The target was an L7Ae/L30e/S12e/Gadd45 family ribosomal protein from Alicyclobacillus.

Target sequence: MDDPTEPTPALAASELRTLNNWLGLAMRAGRMRVGSEAALAAVRARQAQLVVLAGDAGANVAKKFRDKCTYYQVPLLRGPDKDMFGRALGRRAVVVAAVLDAAFAERLRRSLLAIYGGEAFDETEGL

Starting nanobody, numbered sequentially along the chain: QVQLQESGGGLVQAGGSLRLSCAASGRTFSLYAIGWFRQAPGKEREFVAAVIAEVGRTYYADSVKGRFTISRDNAKNTVFLQMNSLKPEDTAVYYCAGGIVFANLGREKYYAYWGKGTQVTVSS

This is the structural model for those sequences.
Amino acid sequence: MDDPTEPTPALAASELRTLNNWLGLAMRAGRMRVGSEAALAAVRARQAQLVVLAGDAGANVAKKFRDKCTYYQVPLLRGPDKDMFGRALGRRAVVVAAVLDAAFAERLRRSLLAIYGGEAFDETEGL
Amino acid sequence: QVQLQESGGGLVQAGGSLRLSCAASGRTFSLYAIGWFRQAPGKEREFVAAVIAEVGRTYYADSVKGRFTISRDNAKNTVFLQMNSLKPEDTAVYYCAGGIVFANLGREKYYAYWGKGTQVTVSS
């Protein structure tokens, strides 16, 4: 099944490098809040412009952030799996992070949608 | 914030076609998905179809697969629902909804923005 939005393997590798670069820059600029507690605090304080949720985040944390981001009208997108997300941020594993800067959020959103936006939602996640 | 406005509803005979439109305005760049839901009298609101924004991947409820097609005109921030081979059981108020979170697109609770709805009536 050819989807014109699916990149070739070489383009996918380039897009992943671009994503990792933007994640790293946002982290070094102090525009990230990493981890469930810090990210949730940023959402509740209306400081979060984007939340990035690891693709393999556990069901409880995924539900919590989907509910809160919907309520506070904060975009939430699928990001890399925990280990890759951690590596991009200079950490071990990262389940969730909030982006506090609108310009970084816009660039990260474009990157995340290009890489992960076509992935099917896992039907086994609970209501 | 995002505003959604449906249009294109009306009365049509069984077997006929209608095309619904959903115009989005405001902070539309924040949308992850636009979906259509419908609510028949006395029933719970149910998922019909959705499209992921810039990506264009589409999802359909089983009851409408093969008959309905969702599409998007990114230049005009407008999503269409082409409804063919309409049946009386398709009679409902159709709602456009906007989601900003990566989630199961069939779950209405993850759509933060909602239009007022447009009536579709399919007569025998």

All complexes described here were modelled, so both structures and binding outcomes are predictions rather than measurements.

## Trial 1: R57N, A103D, Y110W

Consider R57N, A103D and Y110W, which together worsened predicted binding relative to the starting design. In the binder's CDR2, Asn57 kept arginine's hydrogen bond to the backbone of target Gly118 but lost its packing there. In CDR3, Asp103 added a salt bridge to target Arg66 and Trp110 reached target Asp67, while Val101 left target Cys69. The lost packing may have outweighed the additions, though no single swap could be blamed.

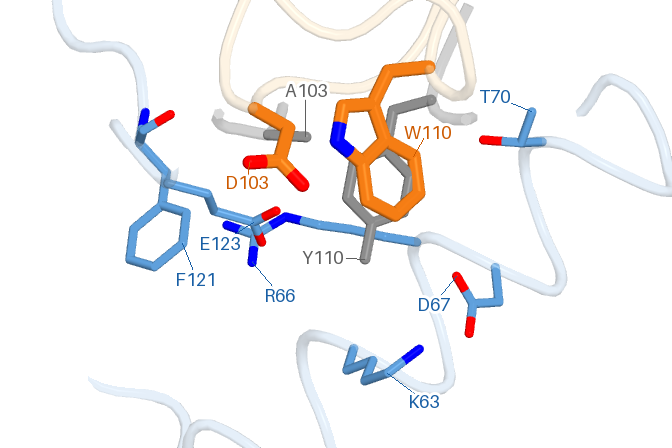
Y110W and A103D near target Arg66 and Asp67, with old side chains gray, new ones orange and target residues blue. The close-ups each come from a single predicted structure, whose polar contacts are dashed; a bond that most other predictions lack is treated as absent in the text.

## Trial 2: N104G

The binding prediction for N104G was no change. Binder Asn104 only grazed target Phe121, and glycine was similarly peripheral, suggesting that this CDR3 side chain contributed little.

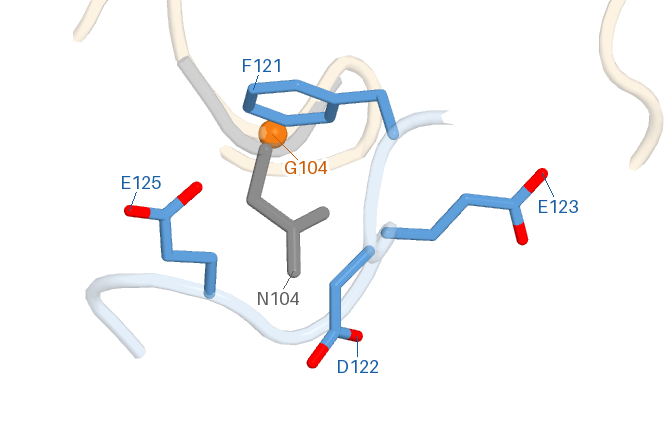
N104G near target Phe121 and Glu125.

## Trial 3: A103Y, R107F, Y113S

The binder with A103Y, R107F and Y113S was predicted to underperform the starting design. Within CDR3, Tyr103 lay against target Arg66 as alanine had, Phe107 traded a hydrogen bond to the backbone of target Glu125 for packing on Gly126, and the short Ser113 lost target Gln73. Binder Phe102 also lost its backbone hydrogen bond to target Arg66.

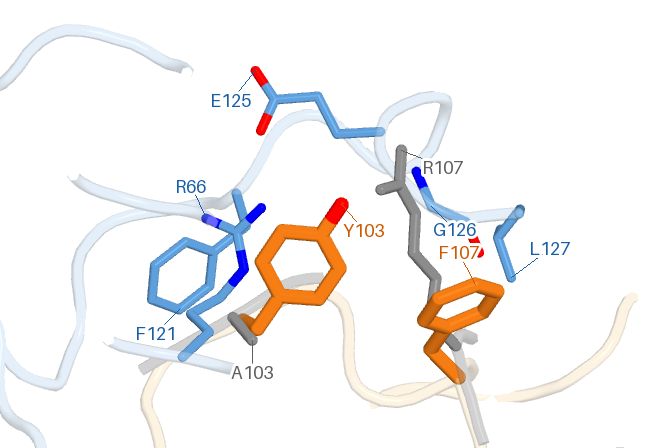
A103Y and R107F near target Arg66, Glu125 and Gly126.

## Trial 4: R107K

With R107K, recognition of the target was expected to continue unaltered. The binder's hydrogen bond moved from the backbone of target Glu125 to that of Gly126, so either flexible, positive side chain seemed to serve.

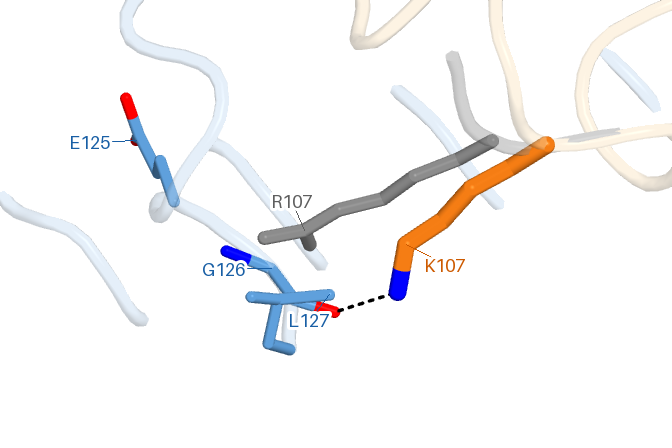
R107K near target Glu125, Gly126 and Leu127.

## Trial 5: Y110D

Consider Y110D, which weakened modelled binding. Binder Tyr110 had rested against Arg66 on a target helix. Aspartate gave up that packing and placed a negative charge near target Asp67, probably causing repulsion. The backbone hydrogen bond from binder Phe102 to target Arg66 disappeared too.

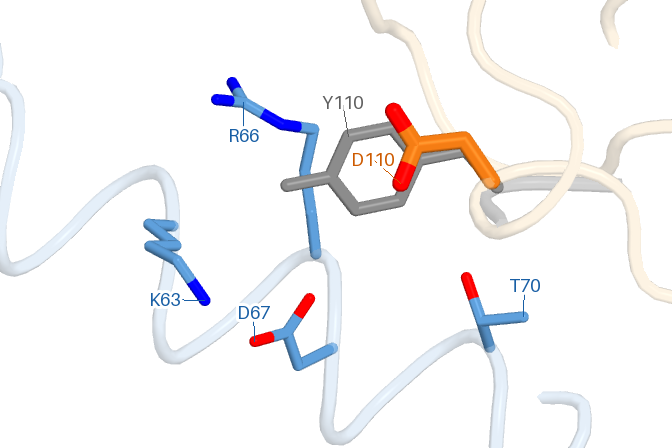
Y110D near target Arg66 and Asp67.

## Trial 6: Y113R

The computed result for Y113R was a loss of binding. Binder Tyr113 had packed against Gln73 in a target loop, whereas arginine hydrogen-bonded to it. A polar link from a flexible side chain apparently could not replace the ring's broad surface.

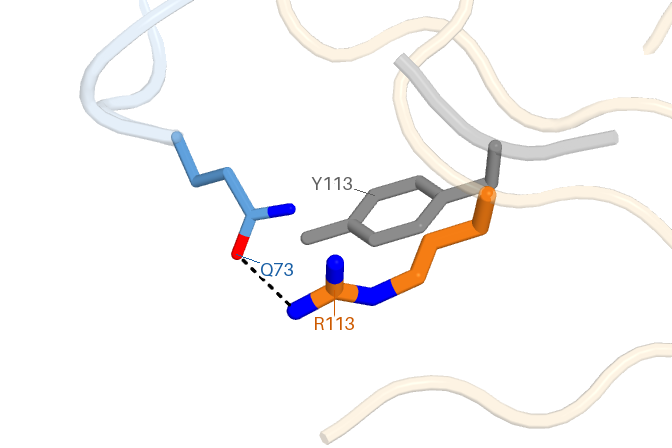
Y113R beside target Gln73.

## Trial 7: V55D

The binder with V55D fell short of the starting design in predicted binding. In CDR2, Val55 had sat against target Gly117, which aspartate only brushed. Neighbouring binder Glu54 lost its salt bridge to target Arg109 and settled on Leu113. A second acid here plausibly suited the surface less well than a small hydrophobic group.

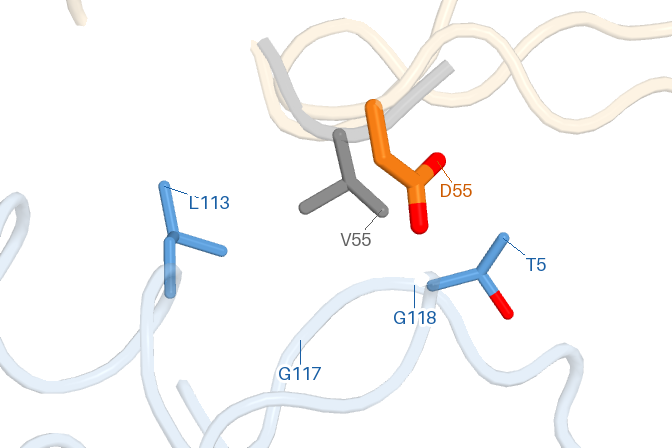
V55D near target Leu113, Gly117 and Gly118.

## Trial 8: L31F

After L31F, predicted recognition stayed about the same. In CDR1, positions 29 and 31 both lost backbone hydrogen bonds to target Arg109, while binder Glu54 gained packing on target Leu113. Those bonds were perhaps dispensable, or their loss was offset.

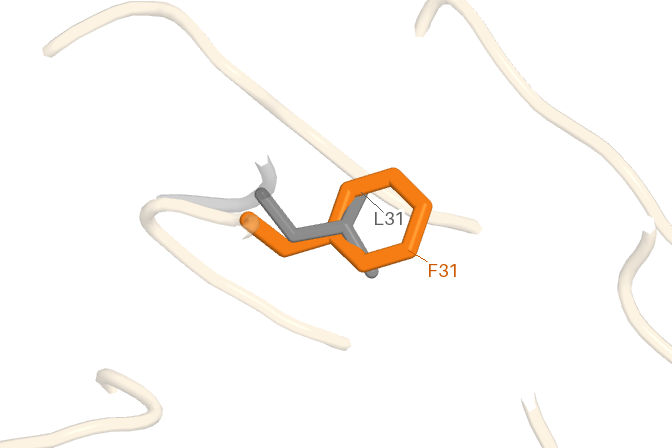
L31F, with no target residue close enough to draw.

## Trial 9: A103G

Consider A103G, which improved predicted binding. Binder Ala103 had pressed against target Arg66, whereas glycine hardly met it. Instead, binder Val101 gained packing on Arg66, and binder Phe102 reached Leu53 in a target strand. Removing the methyl group may have let CDR3 settle more snugly. This became the best design so far, and A103G was carried forward.

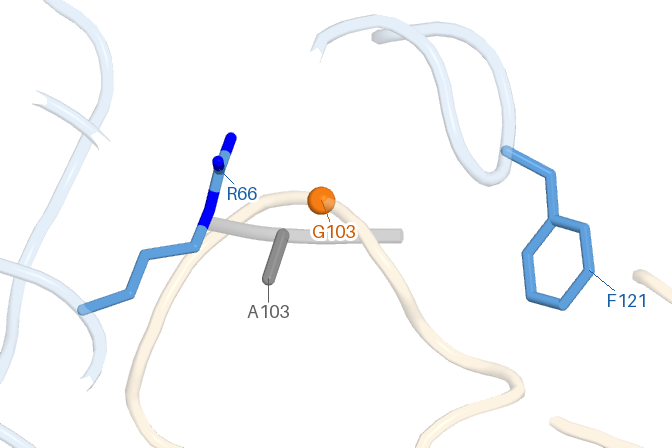
A103G near target Arg66 and Phe121.

## Trial 10: Y59L

The prediction for Y59L was no change from the A103G design. In CDR2, Tyr59 had skimmed target Gly118 through Ala120, while leucine packed against target Glu123 and Thr124. Added contact with this loop brought no evident benefit, and the swap was dropped.

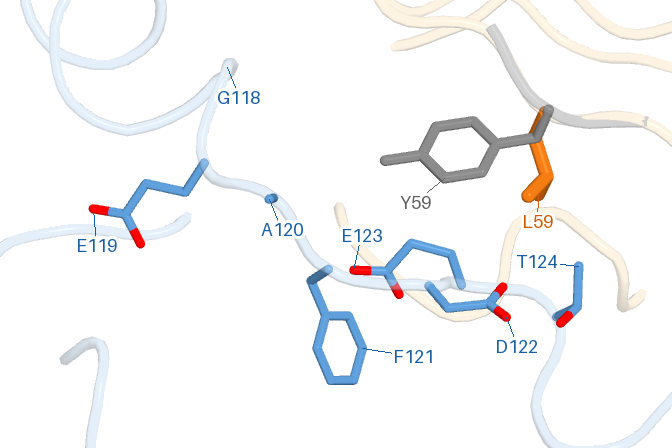
Y59L beside the target stretch from Gly118 to Thr124.

## Trial 11: G56R, V101L, F102I

The binder with G56R, V101L and F102I was predicted to bind far worse than the best design so far. Binder Gly56 had made no lasting contact, but Val101 and Phe102 had together covered target Leu53, Arg66, Cys69 and Leu76 through Arg78. The variant could not be placed reliably on the target, so disruption of this patch remained only a possible explanation.

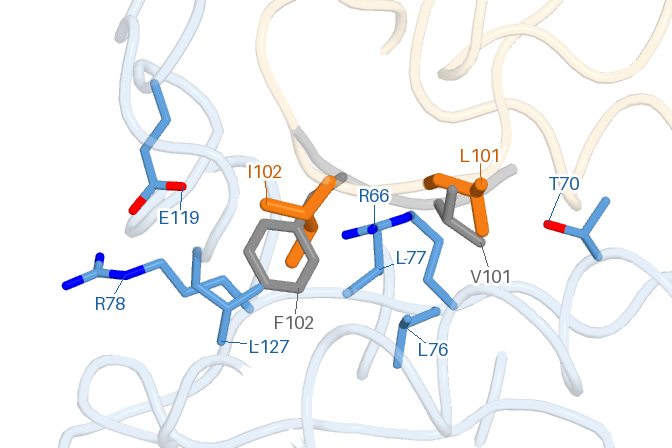
F102I and V101L near target Arg66, Leu76, Leu77 and Arg78.

## Trial 12: S30G, I52L, Y111F

With S30G, I52L and Y111F, recognition was expected to deteriorate. Binder Leu52 packed against target Phe121, where isoleucine had only grazed Gly117 and Glu119. Binder Gly30 and Phe111 made marginal contacts, and Val101 lost its packing on target Arg66. That loss may have mattered, but the contacts did not single out a swap.

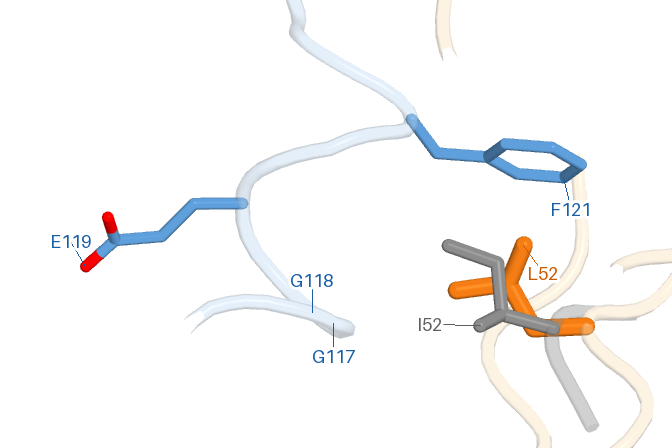
I52L near target Gly117, Glu119 and Phe121.

## Trial 13: V101A

Consider V101A, which left predicted binding about where it was. Alanine kept valine's contact with target Leu76 but gave up Arg66 and Cys69, suggesting that those two contacts were not essential in themselves. Valine was retained.

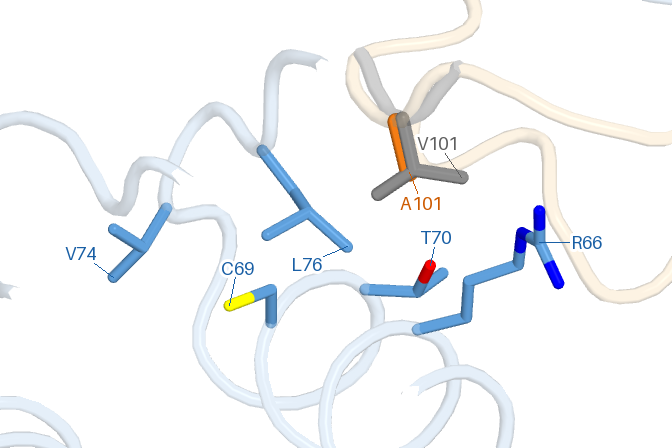
V101A near target Arg66, Cys69 and Leu76.

## Trial 14: V101W

The binding prediction for V101W was a large loss. Tryptophan still met target Arg66 and Leu76 but exchanged Cys69 for Thr70. Despite some new contacts elsewhere, binder Val55 left target Gly117, and binder Arg57 and Phe102 lost their hydrogen bonds to target Gly118 and Arg66, respectively. Since alanine was tolerated, excess bulk probably disturbed the wider fit.

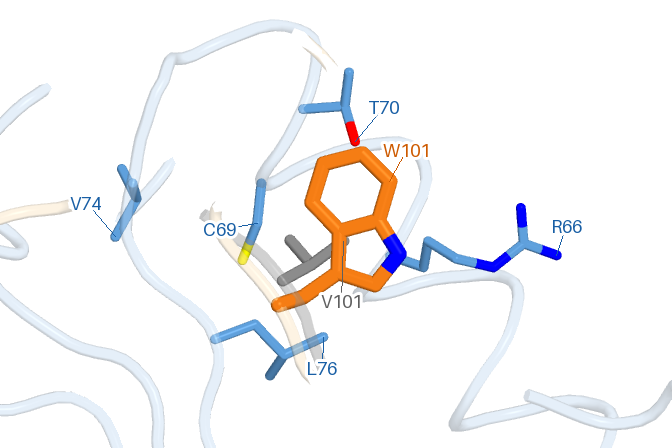
V101W near target Arg66, Thr70 and Leu76.

## Trial 15: L31Y, L105I, R107S

The binder with L31Y, L105I and R107S trailed the best design so far in modelled binding. Its Tyr31 lacked leucine's backbone hydrogen bond to target Arg109, and its Ser107 lost arginine's faint contact with target Glu125 and Gly126. Binder Ile105 gained packing on target Phe121. These modest changes did not clearly explain the decline.

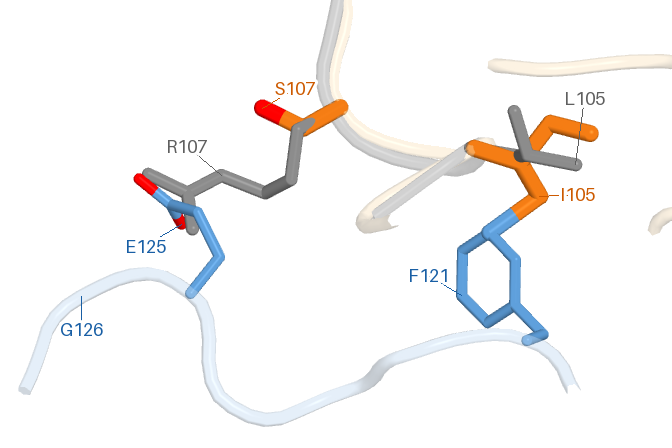
L105I and R107S near target Phe121, Glu125 and Gly126.

## Trial 16: I100L, N104G, R107K

With I100L, N104G and R107K, recognition was predicted to improve. Binder Leu100 kept isoleucine's backbone hydrogen bond with target Leu76 and its packing on Gln73 and Val74. It also restored packing on target Pro75, present at the start but absent after A103G. Binder positions 104 and 107 stayed peripheral.

Leucine's different branching may have suited this target loop, but I100L was never tried alone, and the other swaps had been neutral only in the starting design. All three were carried forward as the best design so far.

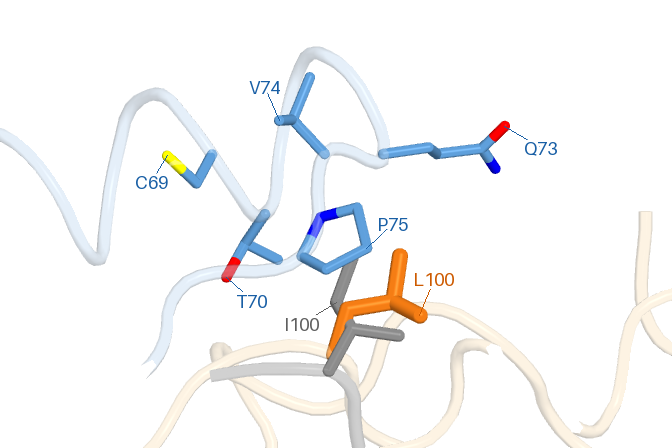
I100L near target Gln73, Val74 and Pro75.

## Trial 17: R57F

Consider R57F, which greatly weakened predicted binding. Binder Arg57 had packed against target Gly118 and hydrogen-bonded to its backbone. Phenylalanine, whose ring cannot donate such a bond, merely brushed target Thr5, and the binder shifted on the target. Arginine had probably helped hold CDR2 in place.

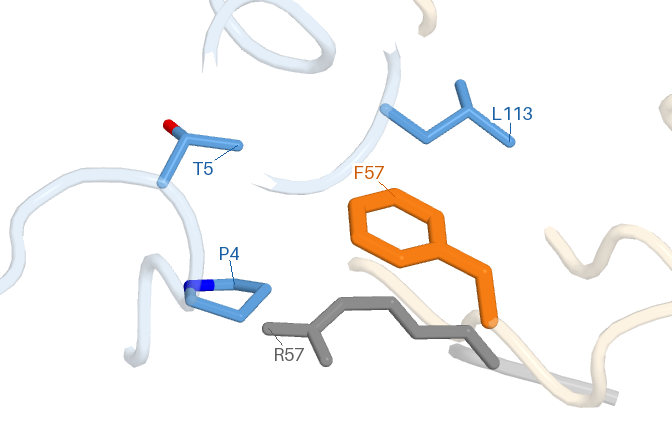
R57F near target Pro4, Thr5 and Leu113, with the old binder laid onto the new pose.

## Trial 18: L105V

The computed result for L105V was no change in binding. Binder Leu105 had no stable partner, and valine scarcely reached target Leu127. A new salt bridge between binder Lys107 and target Glu125 brought no clear advantage, so the swap was dropped.

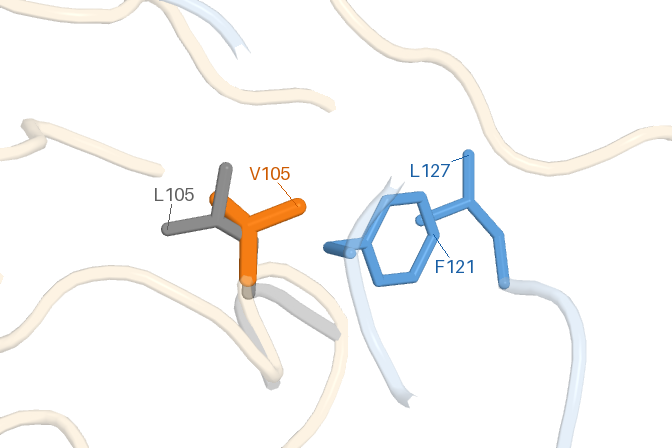
L105V near target Phe121 and Leu127.

## The final design and the target's preferences

The best design overall came from trial 16 and carried I100L, A103G, N104G and R107K. Its predicted binding was far better than that of the starting nanobody, and its interface was modelled with confidence.

Final sequence: QVQLQESGGGLVQAGGSLRLSCAASGRTFSLYAIGWFRQAPGKEREFVAAVIAEVGRTYYADSVKGRFTISRDNAKNTVFLQMNSLKPEDTAVYYCAGGLVFGGLGKEKYYAYWGKGTQVTVSS

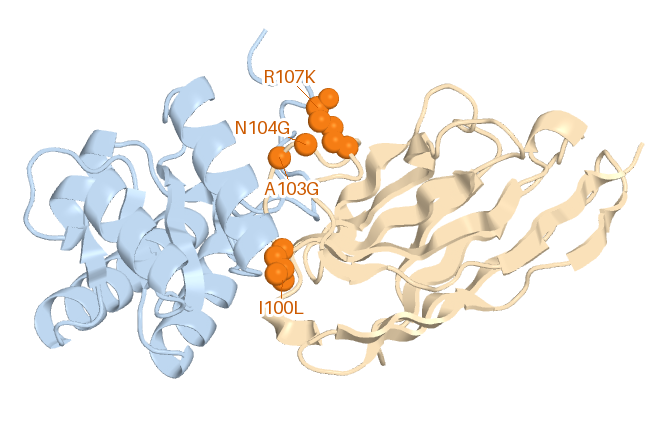
The final complex, with the target pale blue, the binder pale orange and side chains that differ from the start as orange spheres.

The predictions favored a binder whose CDR3 positions 100 and 102 formed backbone hydrogen bonds with target Leu76. The preferred arrangement had leucine at 100 against the target's Gln73 to Pro75 loop, a small hydrophobic residue at 101, phenylalanine at 102 across the target's strands, and glycine at 103. Binder tyrosines at 110 and 113 supplied aromatic packing against target Arg66 and Gln73.

In CDR2, the predictions favored a compact hydrophobic residue at 55 and arginine at 57, facing target Gly117 and Gly118, with binder Glu54 paired to target Arg109. CDR1 contributed Tyr32, never varied, against target Leu77 and Leu113. Binder positions 31, 59, 104, 105 and 107 tolerated the single swaps tried. The changes to avoid were great bulk at 101, aspartate at 55 or 110, phenylalanine at 57 and arginine at 113.